Sequence variants of a minibinder against the KEOPS complex Cgi121-like subunit

The target was the KEOPS complex Cgi121-like subunit: MELLEGRLEIDEIDAFVATLGEIGTRHGVTVQAFDSRYVADRRHIARAVEFADRAIKRGENVARDRAVEILLYAAGRRQIDRALEMGVGEGEHRAVVLVDGAHDGNESAALEELTALDAVVEEDSTLETQAPETLCDFFDITDAERAATDAPLSALVHERVALLEVEK

The starting binder was: SNNGGPIKDKQRHFIIAILARKVLQGAPDQDIQDGLEDFAKNQLEEIIQELEDRIKKVTDPAFRAASIKILKIAIKVKNQ

Predicted structure:
């Protein structure tokens, strides 16, 4: 699993998503883009990949597309409309782009090609800056819940992802 | 289907882009239908309206044709 962190400038979302799909097919990897405001840390995405792959192996997946199944788990939600909020659109995004070959595929070649896209205007450590209000609002984490634990916000997000696995 | 809240422009555009990619890659119609079946009827109406608007504005013939296919399937799913 590799993550490209940076600022994206997306002119046309259709063309961008098609390009990600072509890169993914060419290198035998899954590519998925996230708005970094909805990503707690690297482990958040790693757990989403793990649970999505488990669901696919068991035939318990909601989405036939691996990239979409990962998006559903990363959002901790069964409803695709709610999960799409953590995706990207036209304009500027501080983003995390997942590249994962599930033991196969050439993640390094895919990452190199993604980094060279015109849409990637700057590489930056987007996961170093959390958006705690966005994370709490999106994952339904209350002030009372945060006050009741010493655990970091990221651990509460990981729990929401794990709860989707149980609820399926 | 459940009555869902309105879909924001970003989300609506992103799902249409994902489905269009699948059409361009030759995915079976069932994969497009599966992607649309998770939406409530009012959300499908928003997606249908966006597709109709896109078909008028999109200049790339491949994306326009993909949008027309998605539109036909979305109408089918809404009507069940």
């Amino acid at each position: 699993m590799e993550l490209l962190e940076g600022r994206l400038e997306i002119d046309e979302i259709d063309a961008f998503v098609a390009t990600l799909g072509e890169i993914g097919t060419r290198h035998g990897v899954t590519v998925q883009a996230f708005d970094s405001r909805y990503v707690a840390d690297r482990r958040h995405i790693a757990r989403a990949v793990e649970f999505a792959d488990r669901a696919i192996k068991r035939g318990e997946n909601v989405a036939r597309d691996r990239a979409v199944e990962i998006l559903l788990y990363a959002a901790g939600r069964r409803q695709i409309d709610r999960a799409l909020e953590m995706g990207v659109g036209e304009g500027e995004h501080r983003a995390v782009v997942l590249v994962d070959g599930a033991h196969d595929g050439n993640e390094s070649a895919a990452l190199e090609e993604l980094t060279a896209l015109d849409a990637v205007v700057e590489e930056d450590s987007t996961l170093e800056t959390q958006a705690p209000e966005t994370l709490c609002d999106f994952f339904d984490i209350t002030d009372a819940e945060r006050a009741a634990t010493d655990a970091p916000l990221s651990a509460l997000v990981h729990e929401r992802v794990a709860l989707l696995e149980v609820e399926k | 289907s459940n009555n869902g809240g309105p879909i924001k422009d970003k989300q609506r555009h992103f799902i249409i882009a994902i489905l269009a990619r699948k059409v361009l890659q030759g995915a079976p119609d069932q994969d497009i239908q599966d992607g649309l079946e998770d939406f409530a009827k009012n959300q499908l109406e928003e997606i249908i309206q966006e597709l109709e608007d896109r078909i008028k504005k999109v200049t790339d013939p491949a994306f326009r044709a993909a949008s027309i296919k998605i539109l036909k399937i979305a109408i089918k799913v809404k009507n069940q």

All structures and binding outcomes here were computed, with no affinity measurements behind them.

The first candidate, Phe63Ala on the binder, was evaluated for its effect on binding, and the prediction was strongly unfavorable. In the parent sequence, meaning the best design so far, Phe63 on helix 4 rested against target Asp14 and Ala18. With alanine, no reliable binding pose emerged, probably because a methyl group could not cover the surface the ring had.

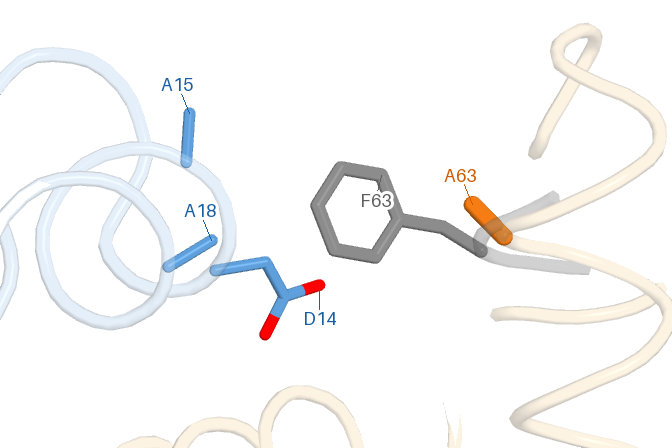
Phe63Ala overlaid on the parent pose, with the old side chain gray, the new one orange, and target Asp14, Ala15 and Ala18 blue. The close-ups each come from a single predicted structure, whose polar contacts are dashed; the description keeps to bonds found in a majority of the models.

When Gln11Pro was modeled, the complex was severely destabilized. Binder Gln11, on helix 1, had hydrogen-bonded to the backbone of target Asp81 and lain against Leu84 and Glu85. The variant could not be placed with confidence. Proline lacks both the side-chain amide and a backbone NH, so it may also have distorted the helix.

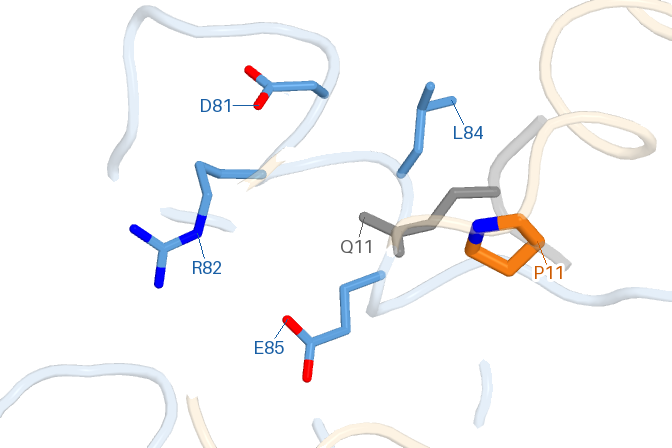
Gln11Pro on the parent pose, near target Asp81, Leu84 and Glu85.

With Lys10Asn + Phe39Arg on the binder, predicted binding fell sharply. Binder Lys10 had formed a salt bridge with target Asp35 and hydrogen bonds to the backbone of Glu85 and Gly87, while the binder's loop residue Phe39 covered target Ile80, Asp81 and Leu84. No dependable pose remained, and either mutation could have been responsible.

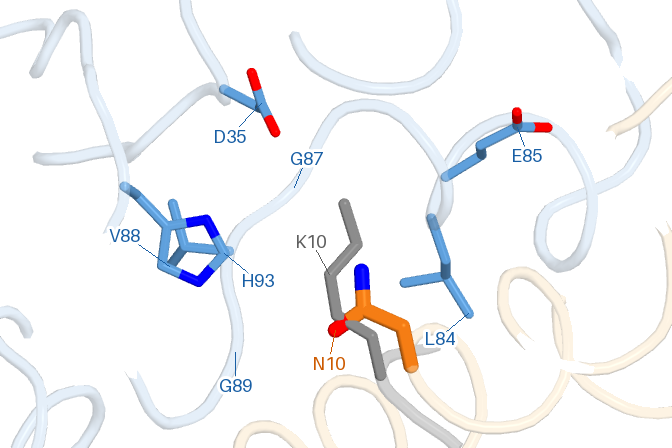
Lys10Asn on the parent pose, near target Asp35, Glu85 and Gly87.

The Asp38Tyr + Phe39Arg change seemed to hurt predicted binding badly, again leaving the pose uncertain. Binder Asp38, on helix 2, had sat against target Ile80. A charged arginine would plausibly suit the hydrophobic surface there poorly, but its effect was not separated from that of the tyrosine.

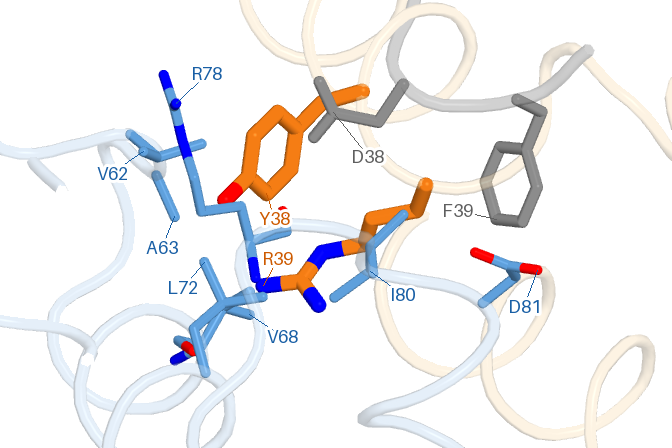
Asp38Tyr + Phe39Arg on the parent pose, near target Arg78, Ile80 and Asp81.

The modeled interaction made by the Arg21Met variant gained a great deal of strength over the parent sequence. Binder Arg21, on helix 1, had touched target Val17 and Ala18 and paired with Asp65. Methionine gave up the salt bridge, kept the packing and added target Gly21. In this background, fitting that nonpolar stretch of helix apparently mattered more than the charge pair. This candidate became the parent sequence.

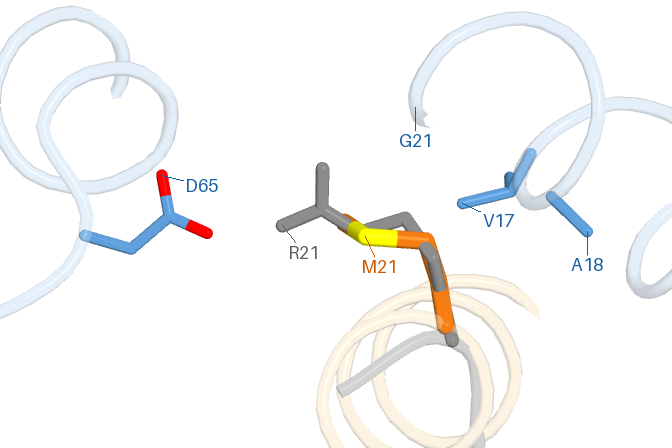
Arg21Met beside target Val17, Ala18, Gly21 and Asp65.

In the Met21Arg + Gly35Ile + Ser67Tyr variant, the predicted interaction was greatly weakened. Binder Gly35 had only grazed target Ile80, and binder Ser67 had made no consistent contact. Giving back the methionine may have contributed, but with three mutations and no trustworthy pose, the cause stayed open.

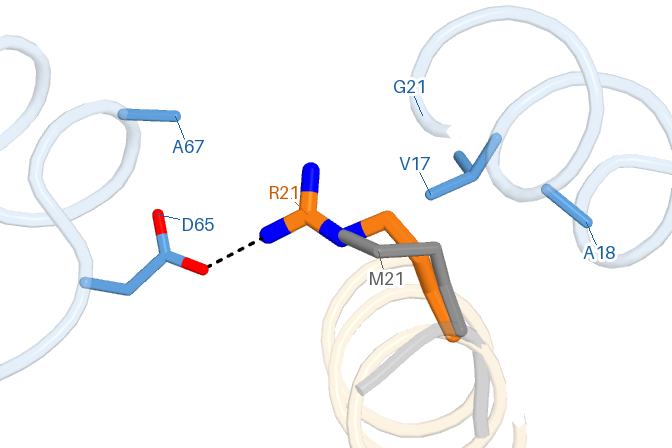
Met21Arg beside target Val17, Ala18, Gly21 and Asp65.

Ser67Tyr was evaluated alone, and the prediction was neutral. The tyrosine reached from helix 4 to lean on and hydrogen-bond with target Asp14, and binder Lys10 picked up a salt bridge to target Asp35. Meanwhile, binder Phe14 and Phe63 lost contact with target Val88 and Ala18, respectively. Gains and losses may have canceled, and serine stayed.

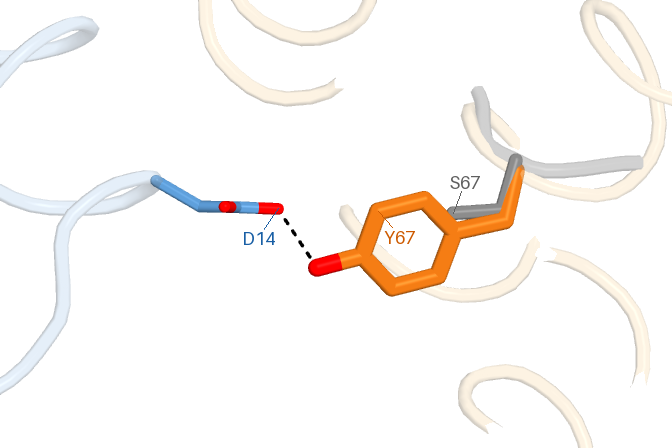
Ser67Tyr beside target Asp14.

When Phe14Ser was modeled, the complex was strongly destabilized. The binder's Phe14 ring had projected from helix 1 among target Ile13, Val17, Leu84, Gly87 and Val88. A small polar serine presumably left this hydrophobic site unfilled, and no convincing pose was found.

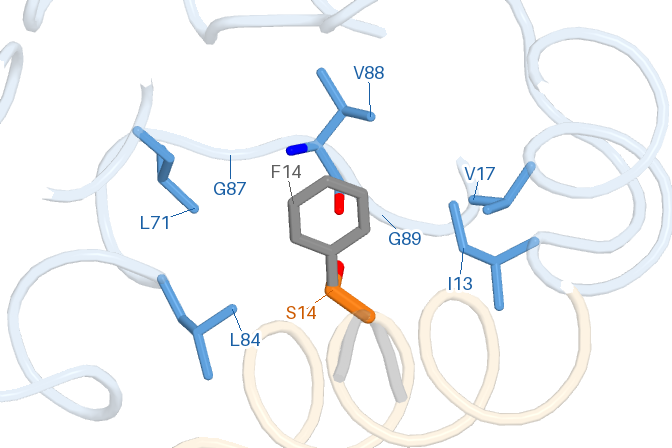
Phe14Ser on the parent pose, among target Ile13, Val17, Leu84 and Val88.

With Asp38Tyr alone on the binder, predicted binding was far below that of the parent sequence. Where aspartate had met target Ile80, tyrosine gave no well-defined complex, perhaps because the ring was too bulky. This mutation therefore did not need Phe39Arg to do harm.

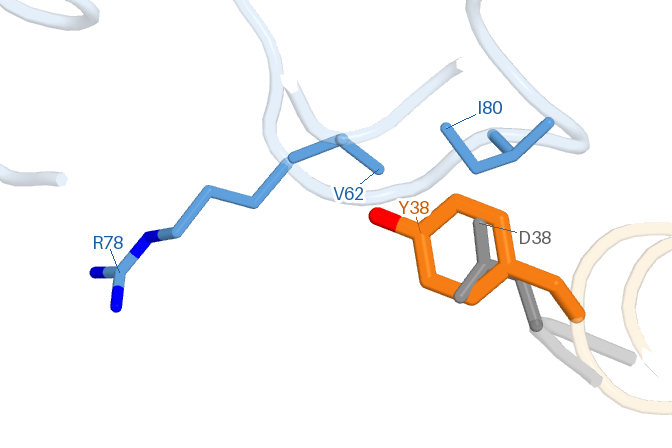
Asp38Tyr near target Val62, Arg78 and Ile80.

The Ile15Leu + Arg54Lys change seemed to help predicted binding, and both mutations were carried forward. Binder Leu15 on helix 1 still touched target Leu84, and binder Lys54 on helix 3 kept the salt bridge to target Asp14. Binder Phe39 lost its contact with target Leu84. These contacts did not explain the gain, and neither mutation could be credited alone.

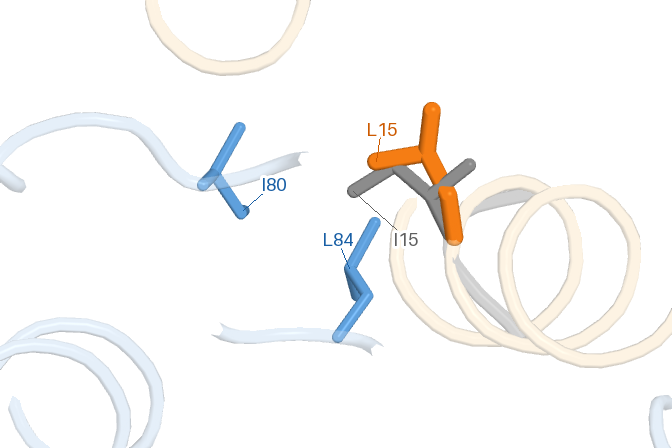
Ile15Leu beside target Ile80 and Leu84.

The modeled interaction made by the Met21Arg + Lys22Met + Gly35Ile variant gained strength, making it the new parent sequence. Binder Arg21 recovered the salt bridge to target Asp65 while retaining the packing against Val17, Ala18 and Gly21. Binder Met22 still touched that aspartate but lacked the lysine's salt bridge. On helix 2, binder Ile35 reached target Val68 and Ile80, where glycine had offered almost nothing. Elsewhere, binder Gln43 lost its hydrogen bond to target Asp81.

The same arginine and isoleucine had fared badly alongside binder Lys22 and Tyr67, so context mattered. One possibility is that arginine was better accommodated without a neighboring lysine competing for the same aspartate.

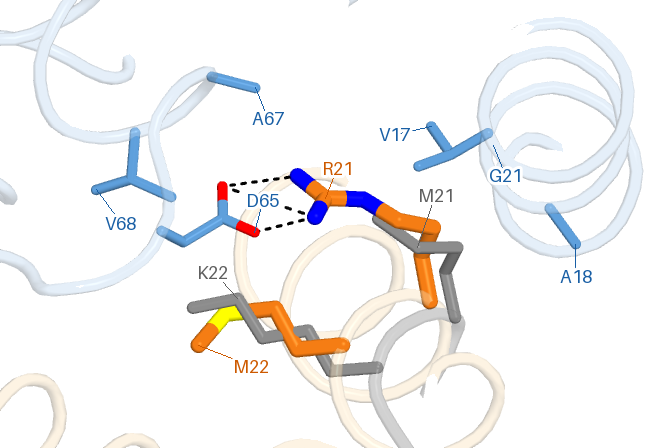
Met21Arg + Lys22Met near target Val17, Gly21, Asp65 and Val68.

In the Met22Glu + Phe39Leu variant, the predicted interaction was much weakened. The glutamate put a negative charge beside target Asp65, while the leucine let go of target Ile80 and scarcely reached Asp81. Binder Arg21 slipped off target Gly21, and binder Gln25 lost its hydrogen bonds to target Thr25 and the Gly21 backbone. Repulsion and poorer packing could both have contributed.

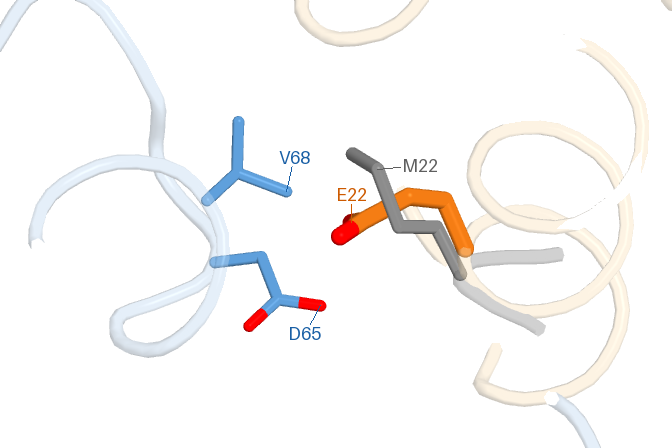
Met22Glu beside target Asp65 and Val68.

Ile35Met was evaluated for its effect on binding, and the computed verdict was neutral. Methionine lay against target Val68 and Ile80 just as isoleucine had, suggesting that this patch accepted either hydrophobic shape. The parent sequence kept isoleucine.

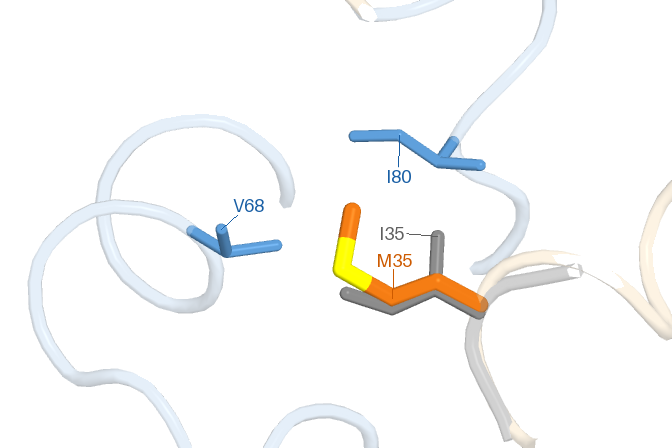
Ile35Met beside target Val68 and Ile80.

When His13Ser was modeled, the complex was essentially unaffected. Both side chains at this helix 1 position only brushed target Ile13 and Asp14, so there was probably little to lose or gain. Histidine was retained.

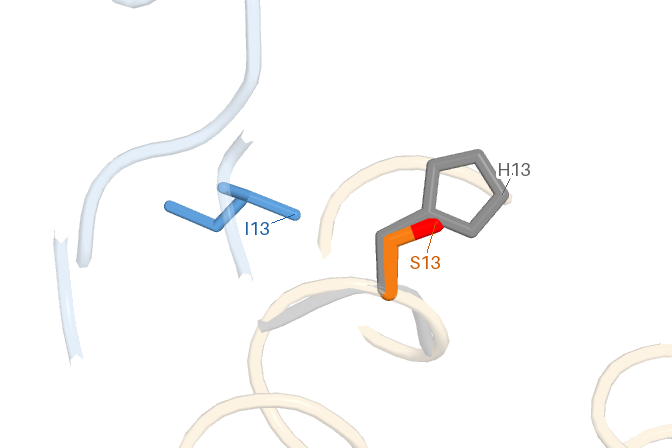
His13Ser near target Ile13.

With Lys10Asn + Met22Asn + Gln25Asn on the binder, predicted binding dropped steeply. Binder Asn10 traded the lysine's hydrogen bonds to the target backbone at Glu85 and Gly87 for one at Glu90, keeping contact with Gly89 but not Val88. Binder Asn22 added a hydrogen bond to target Asp65, whereas binder Asn25 no longer engaged the target steadily. Binder Arg21, Ile35 and Phe63 also came away from target Gly21, Val68 and Ala18, respectively. The shorter side chains may have loosened helix 1 along its length, though no single mutation was isolated.

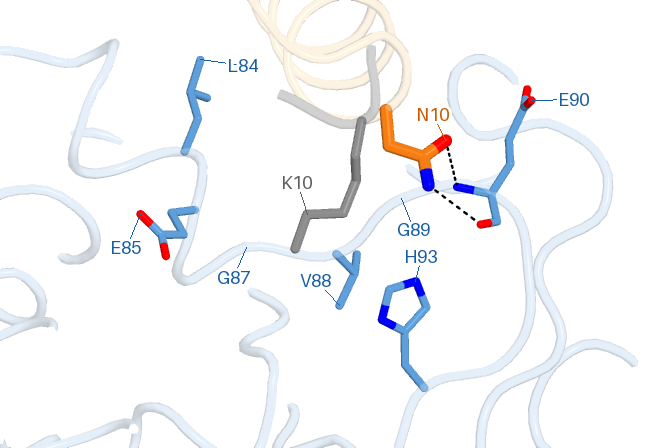
Lys10Asn near target Glu85, Gly87, Val88, Gly89 and Glu90.

The Phe14Pro + Leu15Phe + Asp38Asn change seemed to hurt greatly in the prediction, which gave no credible pose. Proline removed the ring from the target's hydrophobic site and may have bent helix 1. The other mutations enlarged the side chain facing target Leu84 and replaced an aspartate that had hydrogen-bonded to the backbone of target Ile80. Judging by Phe14Ser, losing the ring might have been enough.

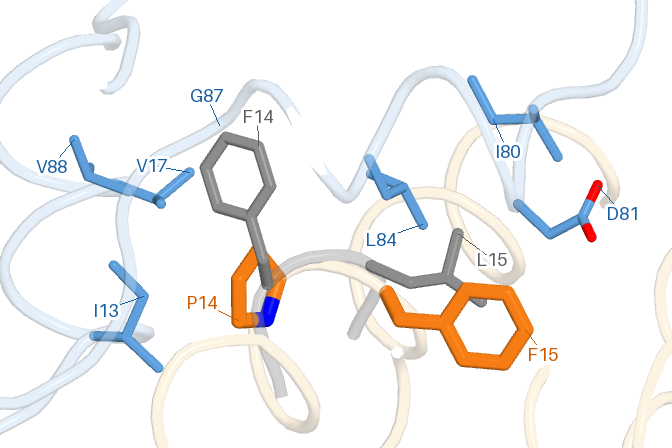
Phe14Pro + Leu15Phe among target Ile13, Val17, Ile80 and Leu84.

The modeled interaction made by the Gln11Pro + Arg21Met + Met22Leu variant lost much of the strength of the parent sequence. Binder Gln11 had rested on target Leu84 and Glu85, and binder Arg21 and Met22 had both engaged target Asp65. The new pose was too uncertain to interpret. Proline was the likeliest cause, since it had been damaging alone.

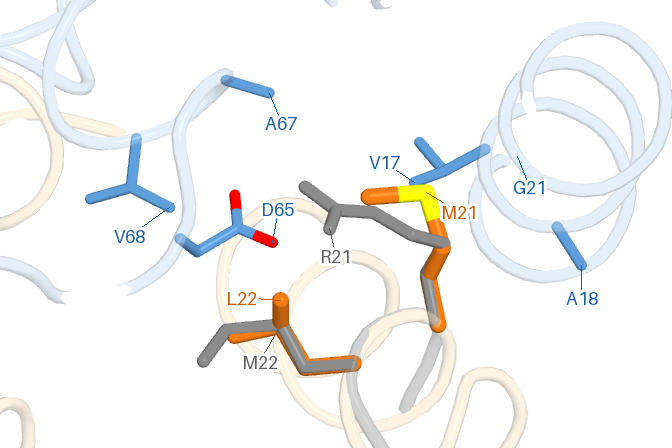
Arg21Met + Met22Leu on the parent pose, near target Val17, Gly21 and Asp65.

The best design overall carried Ile15Leu + Lys22Met + Gly35Ile + Arg54Lys, with position 21 back at arginine. It ranked far above the start in predicted binding, and its interface was modeled with confidence.

Its sequence was: SNNGGPIKDKQRHFLIAILARMVLQGAPDQDIQDILEDFAKNQLEEIIQELEDKIKKVTDPAFRAASIKILKIAIKVKNQ

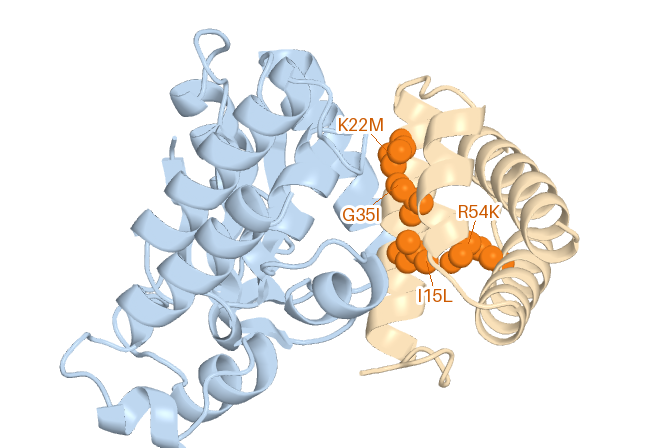
The final complex, with the target pale blue, the binder pale orange and the side chains that differ from the start as orange spheres.

Taken together, the predictions favored an unbroken binder helix 1 that set Phe14 among target Ile13, Val17, Leu84 and Val88, supported by a second ring, binder Phe63, over target Asp14 and Ala18. The best design also brought hydrophobic side chains to target Val68, Ile80 and Leu84 through binder Leu15, Phe39 and Ile35, with methionine serving about equally at 35.

Around that core, the favored design used long polar side chains, although most were tested only in combination. Binder Lys10 reached the target backbone at Glu85 and Gly87, binder Gln25 reached target Gly21 and Thr25, and binder Lys54 paired with target Asp14. Binder position 21 did best when it packed as far as target Gly21, either as methionine beside binder Lys22 or as arginine together with binder Met22 and Ile35.

On the binder, the predictions argued against shrinking Phe14 or Phe63, putting proline in helix 1 and placing tyrosine at 38. Less directly, they disfavored an acid at 22 facing target Asp65, shorter side chains at 10 and 25, and arginine or leucine at 39.